The binder covers a surface of antibiotic biosynthesis monooxygenase, from Pseudomonadota, that is made up of a helical stretch, a strand and the loop leading into that strand. The binder itself is a strand-rich minibinder of 90 residues.

Target sequence: MIVVVGSALILDGRGEEALALSLDHVRRSRAEPGCMSHFVHHDAENPRRLVFVEEWQDLPALQMHFQVPESRKFAKALASLCDGRPSMQVYESETVDPFRQSDHTR

Starting binder sequence: GLEIYLGKDSVIIIVNDKSDGGFRADIRSEKSDAEYESTEGYHMVLKEKYAVFIDYDEDDPDLADLIVMESDGGNVSQYFFTIPRSSVKQ

Structure prediction before any mutation:
Amino acid sequence: MIVVVGSALILDGRGEEALALSLDHVRRSRAEPGCMSHFVHHDAENPRRLVFVEEWQDLPALQMHFQVPESRKFAKALASLCDGRPSMQVYESETVDPFRQSDHTR
Amino acid sequence: GLEIYLGKDSVIIIVNDKSDGGFRADIRSEKSDAEYESTEGYHMVLKEKYAVFIDYDEDDPDLADLIVMESDGGNVSQYFFTIPRSSVKQ
């Protein structure tokens, strides 16, 4: 499973426009094959910062997402509303049981 | 072709339009050389740590968007350039 955490610091006075574009983008992205989840949030301690949290089935699904022209149009539009460049971190991940014991083979 | 410099790393991108509507992008940096090829102008080309896209603007026939994505250990930066469409040639 692939987890993506994105961040964009929005220019003062552009927050409503950026949120509207972001909501359209996340809703469209959820219909893509292999999208497990896609959400946008405000940072509670800095409301000009938008945070994207995404889960993709695998790396090919995320790569297909980058090939969607509307996703690139969104990325460009969002960047024009930002102070600096938007960024994202991409993780190869899997869920774990937080209560499992360490393996101590005797 | 077209040469574009990315940030502080002096990365040079040469973008060529192929006769089948694709493009080839060559990315050079102080640390690596890479060659990318696409058969269409909207494809992501992955090699090493770069993905390159060319999007033609339907509203402005003289312009195209060059989008470069650079990965450093899974931290992805995106760069957007507006270029003359004539720069995307064989």

The helical part of the target surface runs from Gln63 to Ala79 and includes aromatic Phe66, polar Gln67 and basic Arg72 and Lys76. The target's Arg85 lies in the loop, and Ser87 to Val90 lie in the strand. Each round compares a variant with the incumbent, the best design so far, and its replacements are carried forward only if it becomes the new incumbent. All structures here are modeled, so every effect on binding is a prediction rather than a measurement.

## Round 1: A51M

With A51M, in binder strand 6, predicted binding is improved. Alanine makes no lasting contact, whereas methionine reaches the target's Gln63 and Phe66, and binder Ile67 now rests against target Arg72. The longer nonpolar side chain probably fills space beside the aromatic ring. This variant becomes the incumbent.

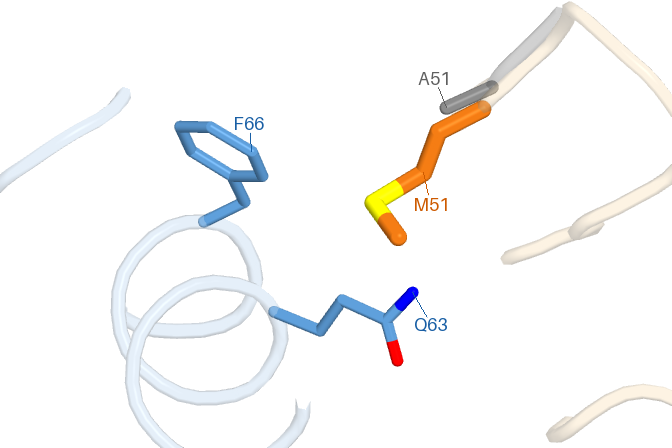
A51M beside target Gln63 and Phe66, with the old side chain in gray, the new one in orange and target residues in blue. In every panel, a dashed line is a polar contact in that particular model; only those that persist from model to model count as bonds in the text.

## Round 2: D65W

D65W, in strand 7, is predicted to be damaging. The binder's Asp65 both lies against target Lys76 and forms a salt bridge with it. Tryptophan keeps the packing but cannot pair with the charge, which suggests that extra surface is a poor substitute for the carboxylate. Asp65 stays.

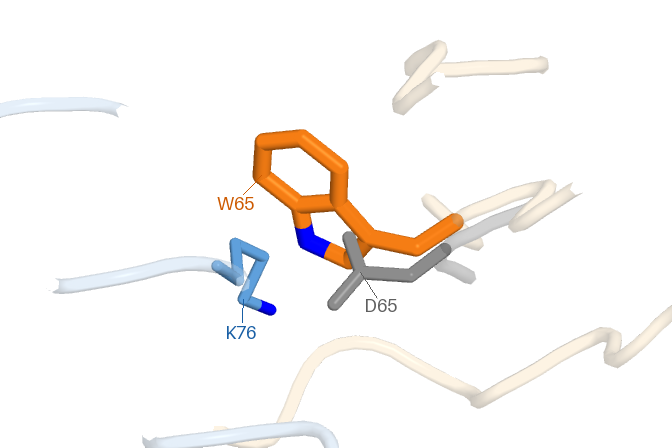
D65W beside target Lys76.

## Round 3: F53Q

Predicted binding is greatly reduced by F53Q, in strand 6. The binder's Phe53 nestles against target Phe66, Gln67 and Arg72. Glutamine exchanges this packing for a hydrogen bond to the Phe66 backbone, while binder Asp55 gains packing against target Arg72. These gains apparently fall well short of replacing the ring, and the incumbent stands.

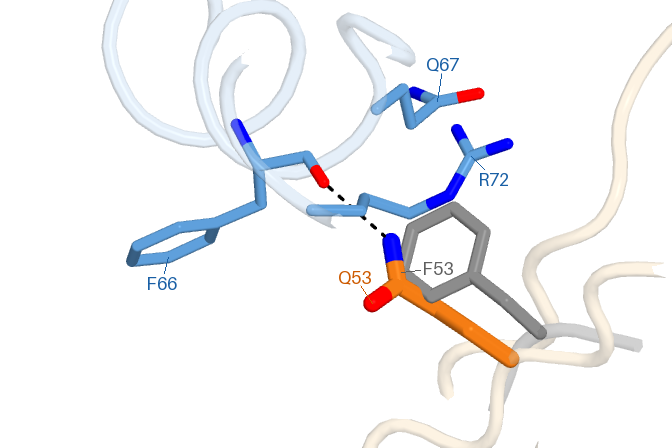
F53Q among target Phe66, Gln67 and Arg72.

## Round 4: D55Y/D65Q/N75L/F80W

The combination D55Y/D65Q/N75L/F80W is predicted to be severely damaging and is set aside. In the incumbent, binder Asp55 and Asp65 form salt bridges with target Arg72 and Lys76, respectively. In binder strand 8, Asn75 hydrogen-bonds to target Gln89, and Phe80 covers target Ala75, Lys76 and Ala79. The variant cannot be placed reliably on the target, so its contacts are unknown. Removing both acids is a plausible cause, but no replacement is isolated.

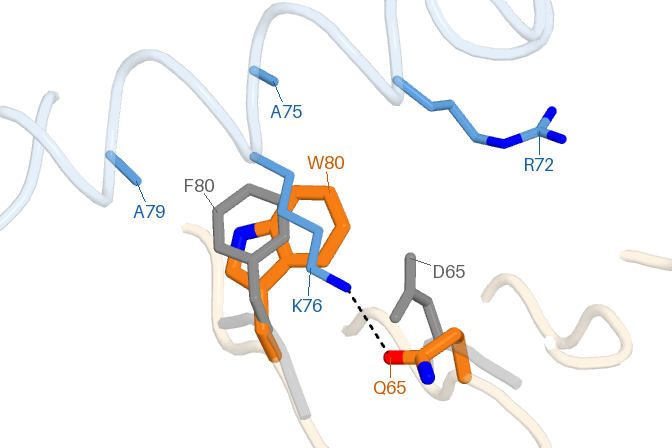
F80W and D65Q with target Arg72, Ala75, Lys76 and Ala79.

## Round 5: Y36F/D55A

Y36F/D55A sharply reduces predicted binding. Binder position 36, in strand 4, has no stable contact with either ring. In strand 6, Ala55 only grazes target Arg72, with which aspartate forms a salt bridge. The lost charge pair is the likelier cause, although the two replacements are not tested separately. Neither is kept.

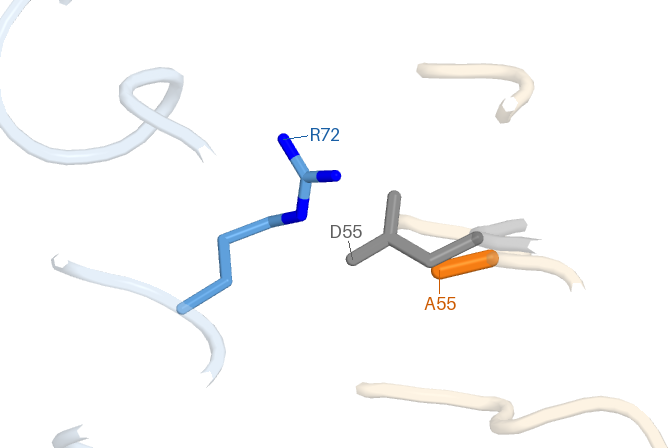
D55A beside target Arg72.

## Round 6: L2I/Y42W

L2I/Y42W is predicted to be advantageous. Binder position 2, in strand 1, does not engage the target before or after. In strand 5, Tyr42 brushes target Gln67, Pro69 and Arg72, while tryptophan holds no consistent contact in this model. The contacts therefore do not explain the gain. Both replacements join A51M in the incumbent.

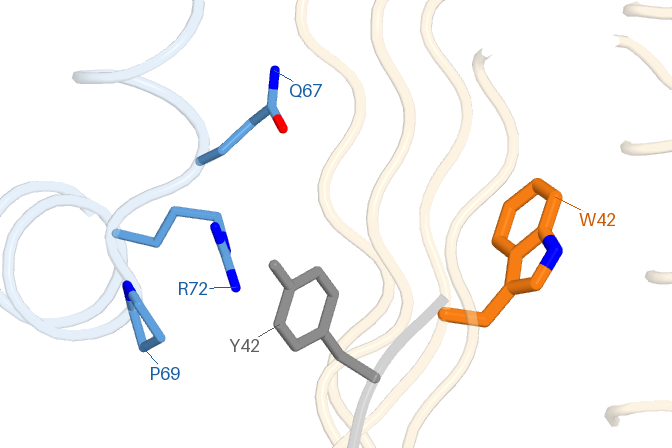
Y42W near target Gln67, Pro69 and Arg72.

## Round 7: Y5D

With Y5D, in strand 1, predicted binding is reduced and the incumbent is retained. Neither side chain makes lasting contact with the target, but binder Ile67 loses its packing against target Arg72. Aspartate is generally a poor strand former, so an indirect effect through the binder's sheet is possible in this background.

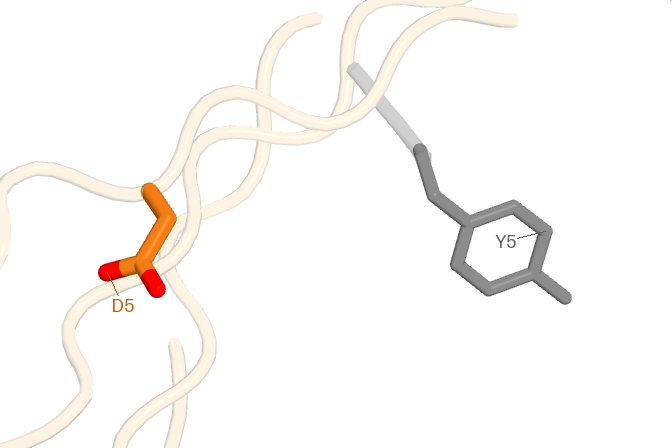
Y5D, with the old binder laid onto the new pose and no target residue close enough to draw.

## Round 8: E30L

E30L, in strand 3, reduces predicted binding and is dropped. Neither glutamate nor leucine engages the target, yet the hydrogen bond from binder Asn75 to target Gln89 disappears. The effect seems to be indirect, by a route the contacts do not reveal.

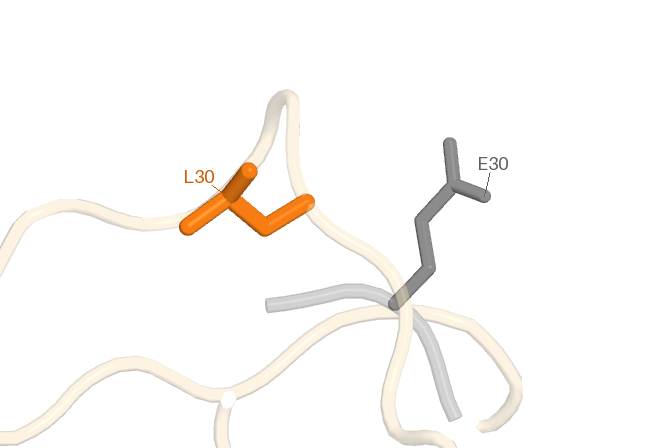
E30L, with the old binder superimposed on the new pose and no target residue within drawing range.

## Round 9: M69L

The replacement M69L, in strand 7, is predicted to be damaging. Both side chains lie against target Phe66, so no partner is lost. Unbranched, flexible methionine may simply fit the ring better than the shorter, branched leucine. The binder keeps Met69.

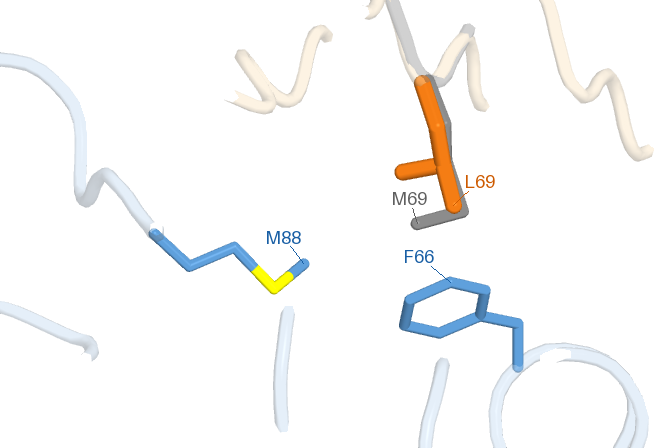
M69L with target Phe66 and Met88.

## Round 10: F53Y

Predicted binding is reduced with F53Y. Tyrosine preserves the packing against target Gln67 and Arg72 but loses that against Phe66, and binder His43 gains a hydrogen bond to target Arg72. The added hydroxyl may shift the ring away from its nonpolar partner. The penalty is milder than for glutamine, consistent with a ring doing part of the job, but phenylalanine stays.

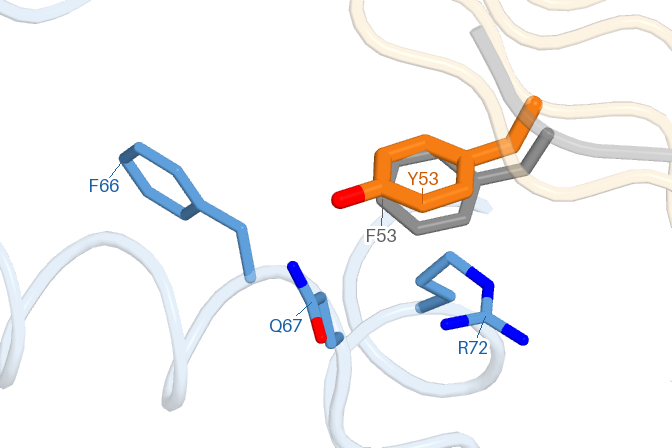
F53Y among target Phe66, Gln67 and Arg72.

## Round 11: S19A/H43Y/V76R/F80E

S19A/H43Y/V76R/F80E greatly reduces predicted binding and is not carried forward. In the incumbent, loop residue Ser19 has no stable contact, while His43 in strand 5 packs against and hydrogen-bonds to target Gln67. Binder Val76 meets target Met88 through both backbone hydrogen bonding and packing, and binder Phe80 lies on the helical stretch.

The model gives no trustworthy placement for the variant. Putting charges at two nonpolar interface positions of strand 8 could well be responsible, though the replacements cannot be judged individually.

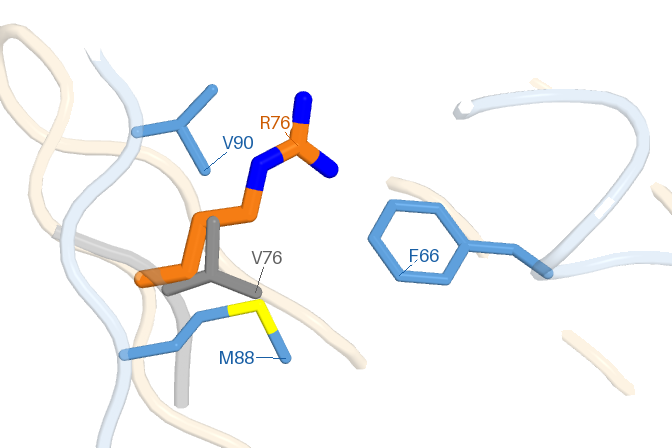
V76R with target Phe66, Met88 and Val90.

## Round 12: Y5D/E37K

The pair Y5D/E37K is predicted to be damaging, and the incumbent stands. These positions, in strands 1 and 4, make no persistent target contact before or after. Binder Ile67 again loses its hold on target Arg72, as with Y5D alone, so Y5D may be enough to account for the result.

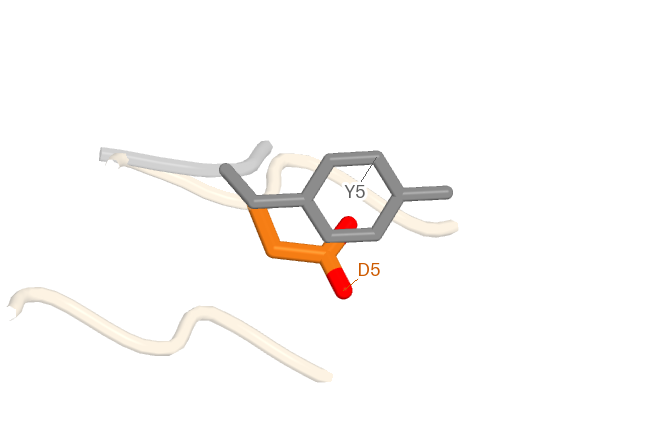
Y5D, with no target residue near enough to draw.

## Round 13: I12T/E30K/E35I/I54V

With I12T/E30K/E35I/I54V, predicted binding is reduced. The positions lie in strands 2, 3, 4 and 6, and none engages the target in either design, so the contacts offer no explanation. A change in the binder's own packing or charge is conceivable. None of the replacements is kept.

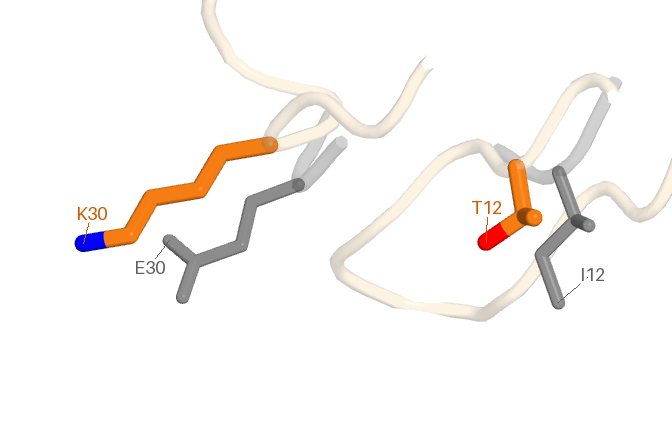
I12T and E30K, with no target residue near enough to draw.

## Round 14: N75V/Y79E

N75V/Y79E, in strand 8, is predicted to be damaging and is rejected. Valine packs against target Gln89 where asparagine makes a hydrogen bond, and glutamate forms a salt bridge with target Arg85 where tyrosine packs. The binder also loses the backbone hydrogen bonds from its Gly73 and Gly74 to target Gln89, along with the contact between its Ile67 and target Arg72. The new charge pair apparently does not offset these losses.

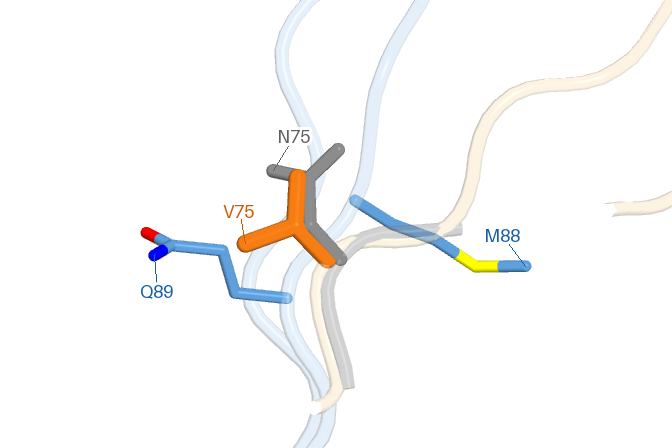
N75V beside target Met88 and Gln89.

## Round 15: F53Q

F53Q, now made in the incumbent carrying L2I/Y42W, again greatly reduces predicted binding. Glutamine keeps the packing against target Arg72 but gives up Phe66 and Gln67, and binder Asn75 loses its hydrogen bond to target Gln89. Glutamine makes different contacts than in round 3 and still incurs a large penalty, which points to the missing ring as the cause. Binder Phe53 is retained.

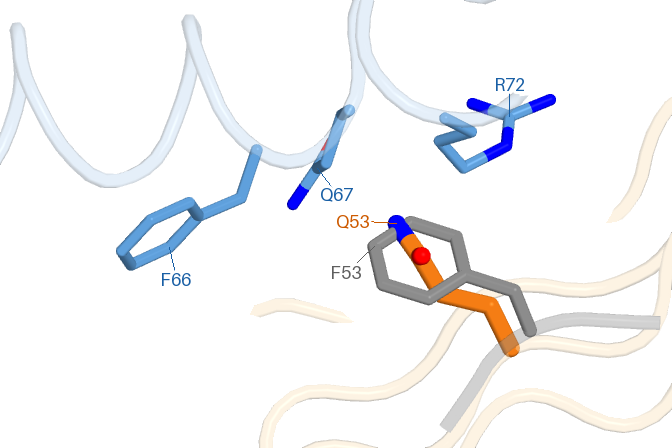
F53Q with target Phe66, Gln67 and Arg72.

## Round 16: Y36S/F53T/I67Q/G73I

Y36S/F53T/I67Q/G73I is predicted to be strongly damaging and is discarded. Binder Ser36 loses tyrosine's light touch on target Gln67, and binder Thr53 retains only target Arg72 among phenylalanine's partners. At binder position 67, glutamine merely skims target Arg72 and Ala75, where isoleucine packs against the arginine. The backbone hydrogen bond from binder loop position 73 to target Gln89 survives. The other results at position 53 make F53T a likely contributor, but its share is unknown.

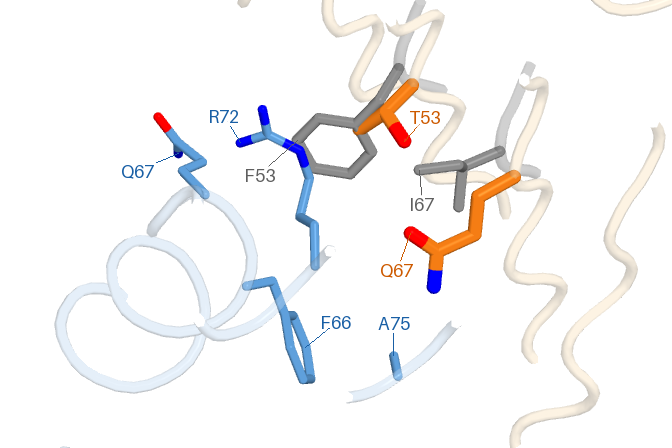
F53T and I67Q with target Phe66, Gln67, Arg72 and Ala75.

## Round 17: Y5D/S29A/E37K/G74Q

With Y5D/S29A/E37K/G74Q, predicted binding is greatly improved, and all four replacements enter the incumbent. Binder positions 5 and 29 remain without stable contacts. Binder Lys37, unlike the glutamate it replaces, hydrogen-bonds to and lies along target Gln67, which binder Met44 now also packs against.

In the binder's loop, Gln74 only grazes target Met88 and Gln89, giving up glycine's backbone hydrogen bonds to target Gln89 and Val90. Binder Gly73 and Asn75 also lose their hydrogen bonds to target Gln89.

Y5D/E37K alone reduces predicted binding in round 12, so the gain requires S29A, G74Q or both. One possibility is that the altered loop lets the binder settle toward the helical stretch, bringing its lysine within reach. No single replacement can be given the credit.

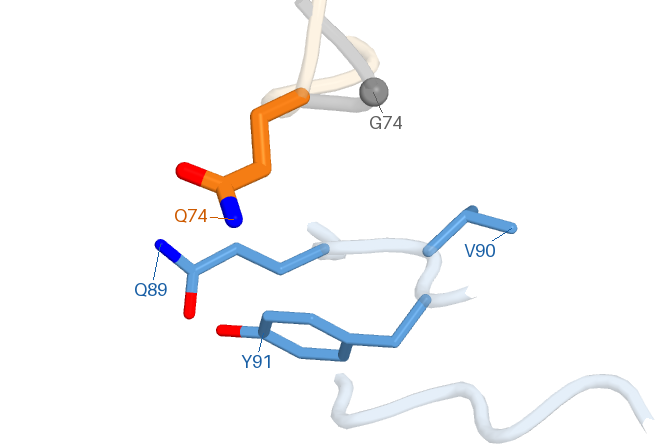
G74Q near target Gln89, Val90 and Tyr91.

## Round 18: Q78M

Predicted binding is essentially unchanged by Q78M, in strand 8. Glutamine makes glancing contact with target Ala75, Arg85 and Met88, whereas methionine settles against Ala75. This small nonpolar contact seems to bring no net benefit, and the incumbent keeps Gln78.

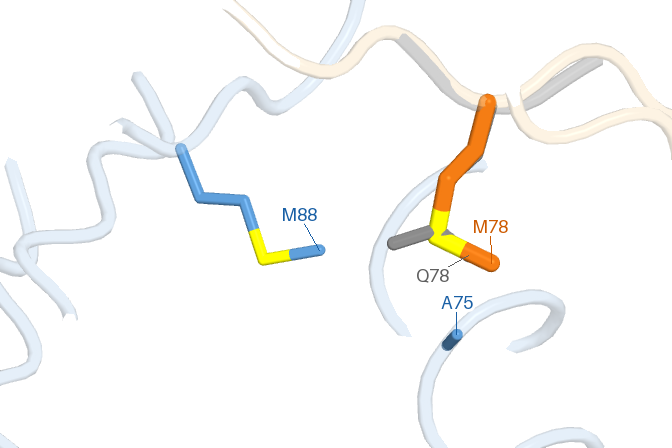
Q78M with target Ala75 and Met88.

## Round 19: D55K/I67W/V76L/Q78E

D55K/I67W/V76L/Q78E is predicted to be severely damaging, leaving the incumbent in place. Before the change, binder Asp55 and Ile67 both engage target Arg72, binder Val76 pairs with target Met88, and binder Gln78 touches the target only lightly. The variant's position is too uncertain for new contacts to be assigned. Lysine would face a like charge at the arginine, and tryptophan might crowd the same site, but both explanations are inferences.

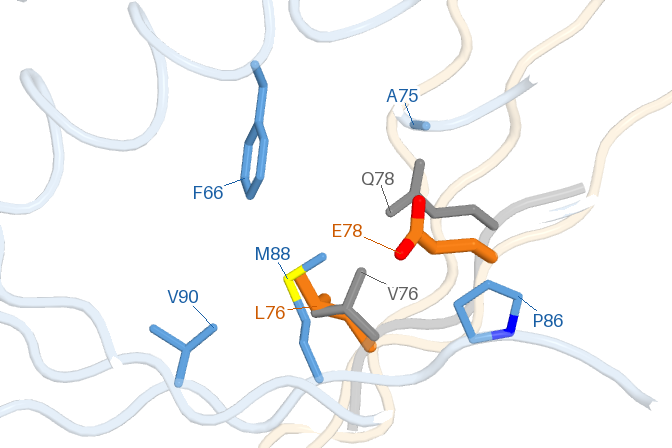
V76L and Q78E with target Phe66, Ala75, Pro86, Met88 and Val90.

## The best design and what the target favors

The best design overall is the variant from round 17. It carries L2I/Y5D/S29A/E37K/Y42W/A51M/G74Q, its modeled interface is confident, and its predicted binding is greatly improved over the start.

Final binder sequence: GIEIDLGKDSVIIIVNDKSDGGFRADIRAEKSDAEYKSTEGWHMVLKEKYMVFIDYDEDDPDLADLIVMESDGQNVSQYFFTIPRSSVKQ

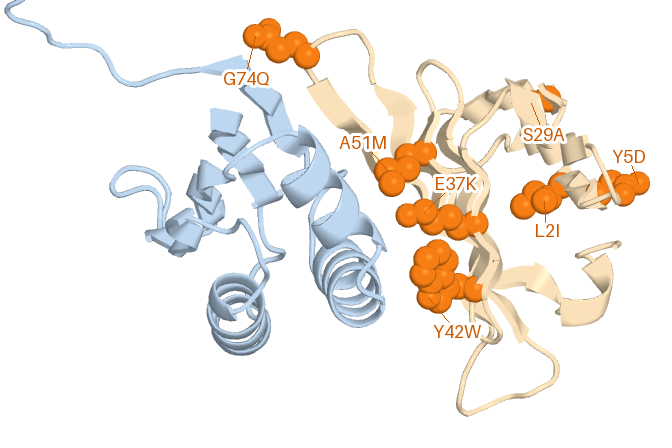
The whole final complex, with the target in pale blue, the binder in pale orange and the side chains that differ from the start as orange spheres.

The predictions favor a nonpolar cluster around target Phe66, supplied by binder Met51, Phe53 and Met69. Single replacements support each member: methionine outperforms alanine at 51 and leucine at 69, and phenylalanine outperforms tyrosine and especially glutamine at 53. Beside this cluster, the final model surrounds target Gln67 with binder Lys37, Trp42 and Met44, although these contacts depend on the rest of the sequence.

The basic residues of the target's helical stretch are best met by acids, with binder Asp55 opposite target Arg72 and binder Asp65 opposite target Lys76, while binder Ile67 packs along the arginine. The final model also pairs binder Glu58 with target Lys73 and binder Asp20 with target Arg85, though neither acid is tested. Binder strand 8 completes the interface with largely nonpolar side chains: Val76 on target Met88, Tyr79 on target Arg85, and Phe80 across target Ala75, Lys76 and Ala79.

The predictions disfavor polar replacements at binder position 53 and loss of the acid at 65. On the evidence of combined replacements only, they also disfavor losing the acid at 55 or placing charges at 76 and 80. Positions without target contacts cannot be assumed neutral, and hydrogen bonds to target Gln89 and Val90 appear dispensable in a design that engages target Gln67 more fully.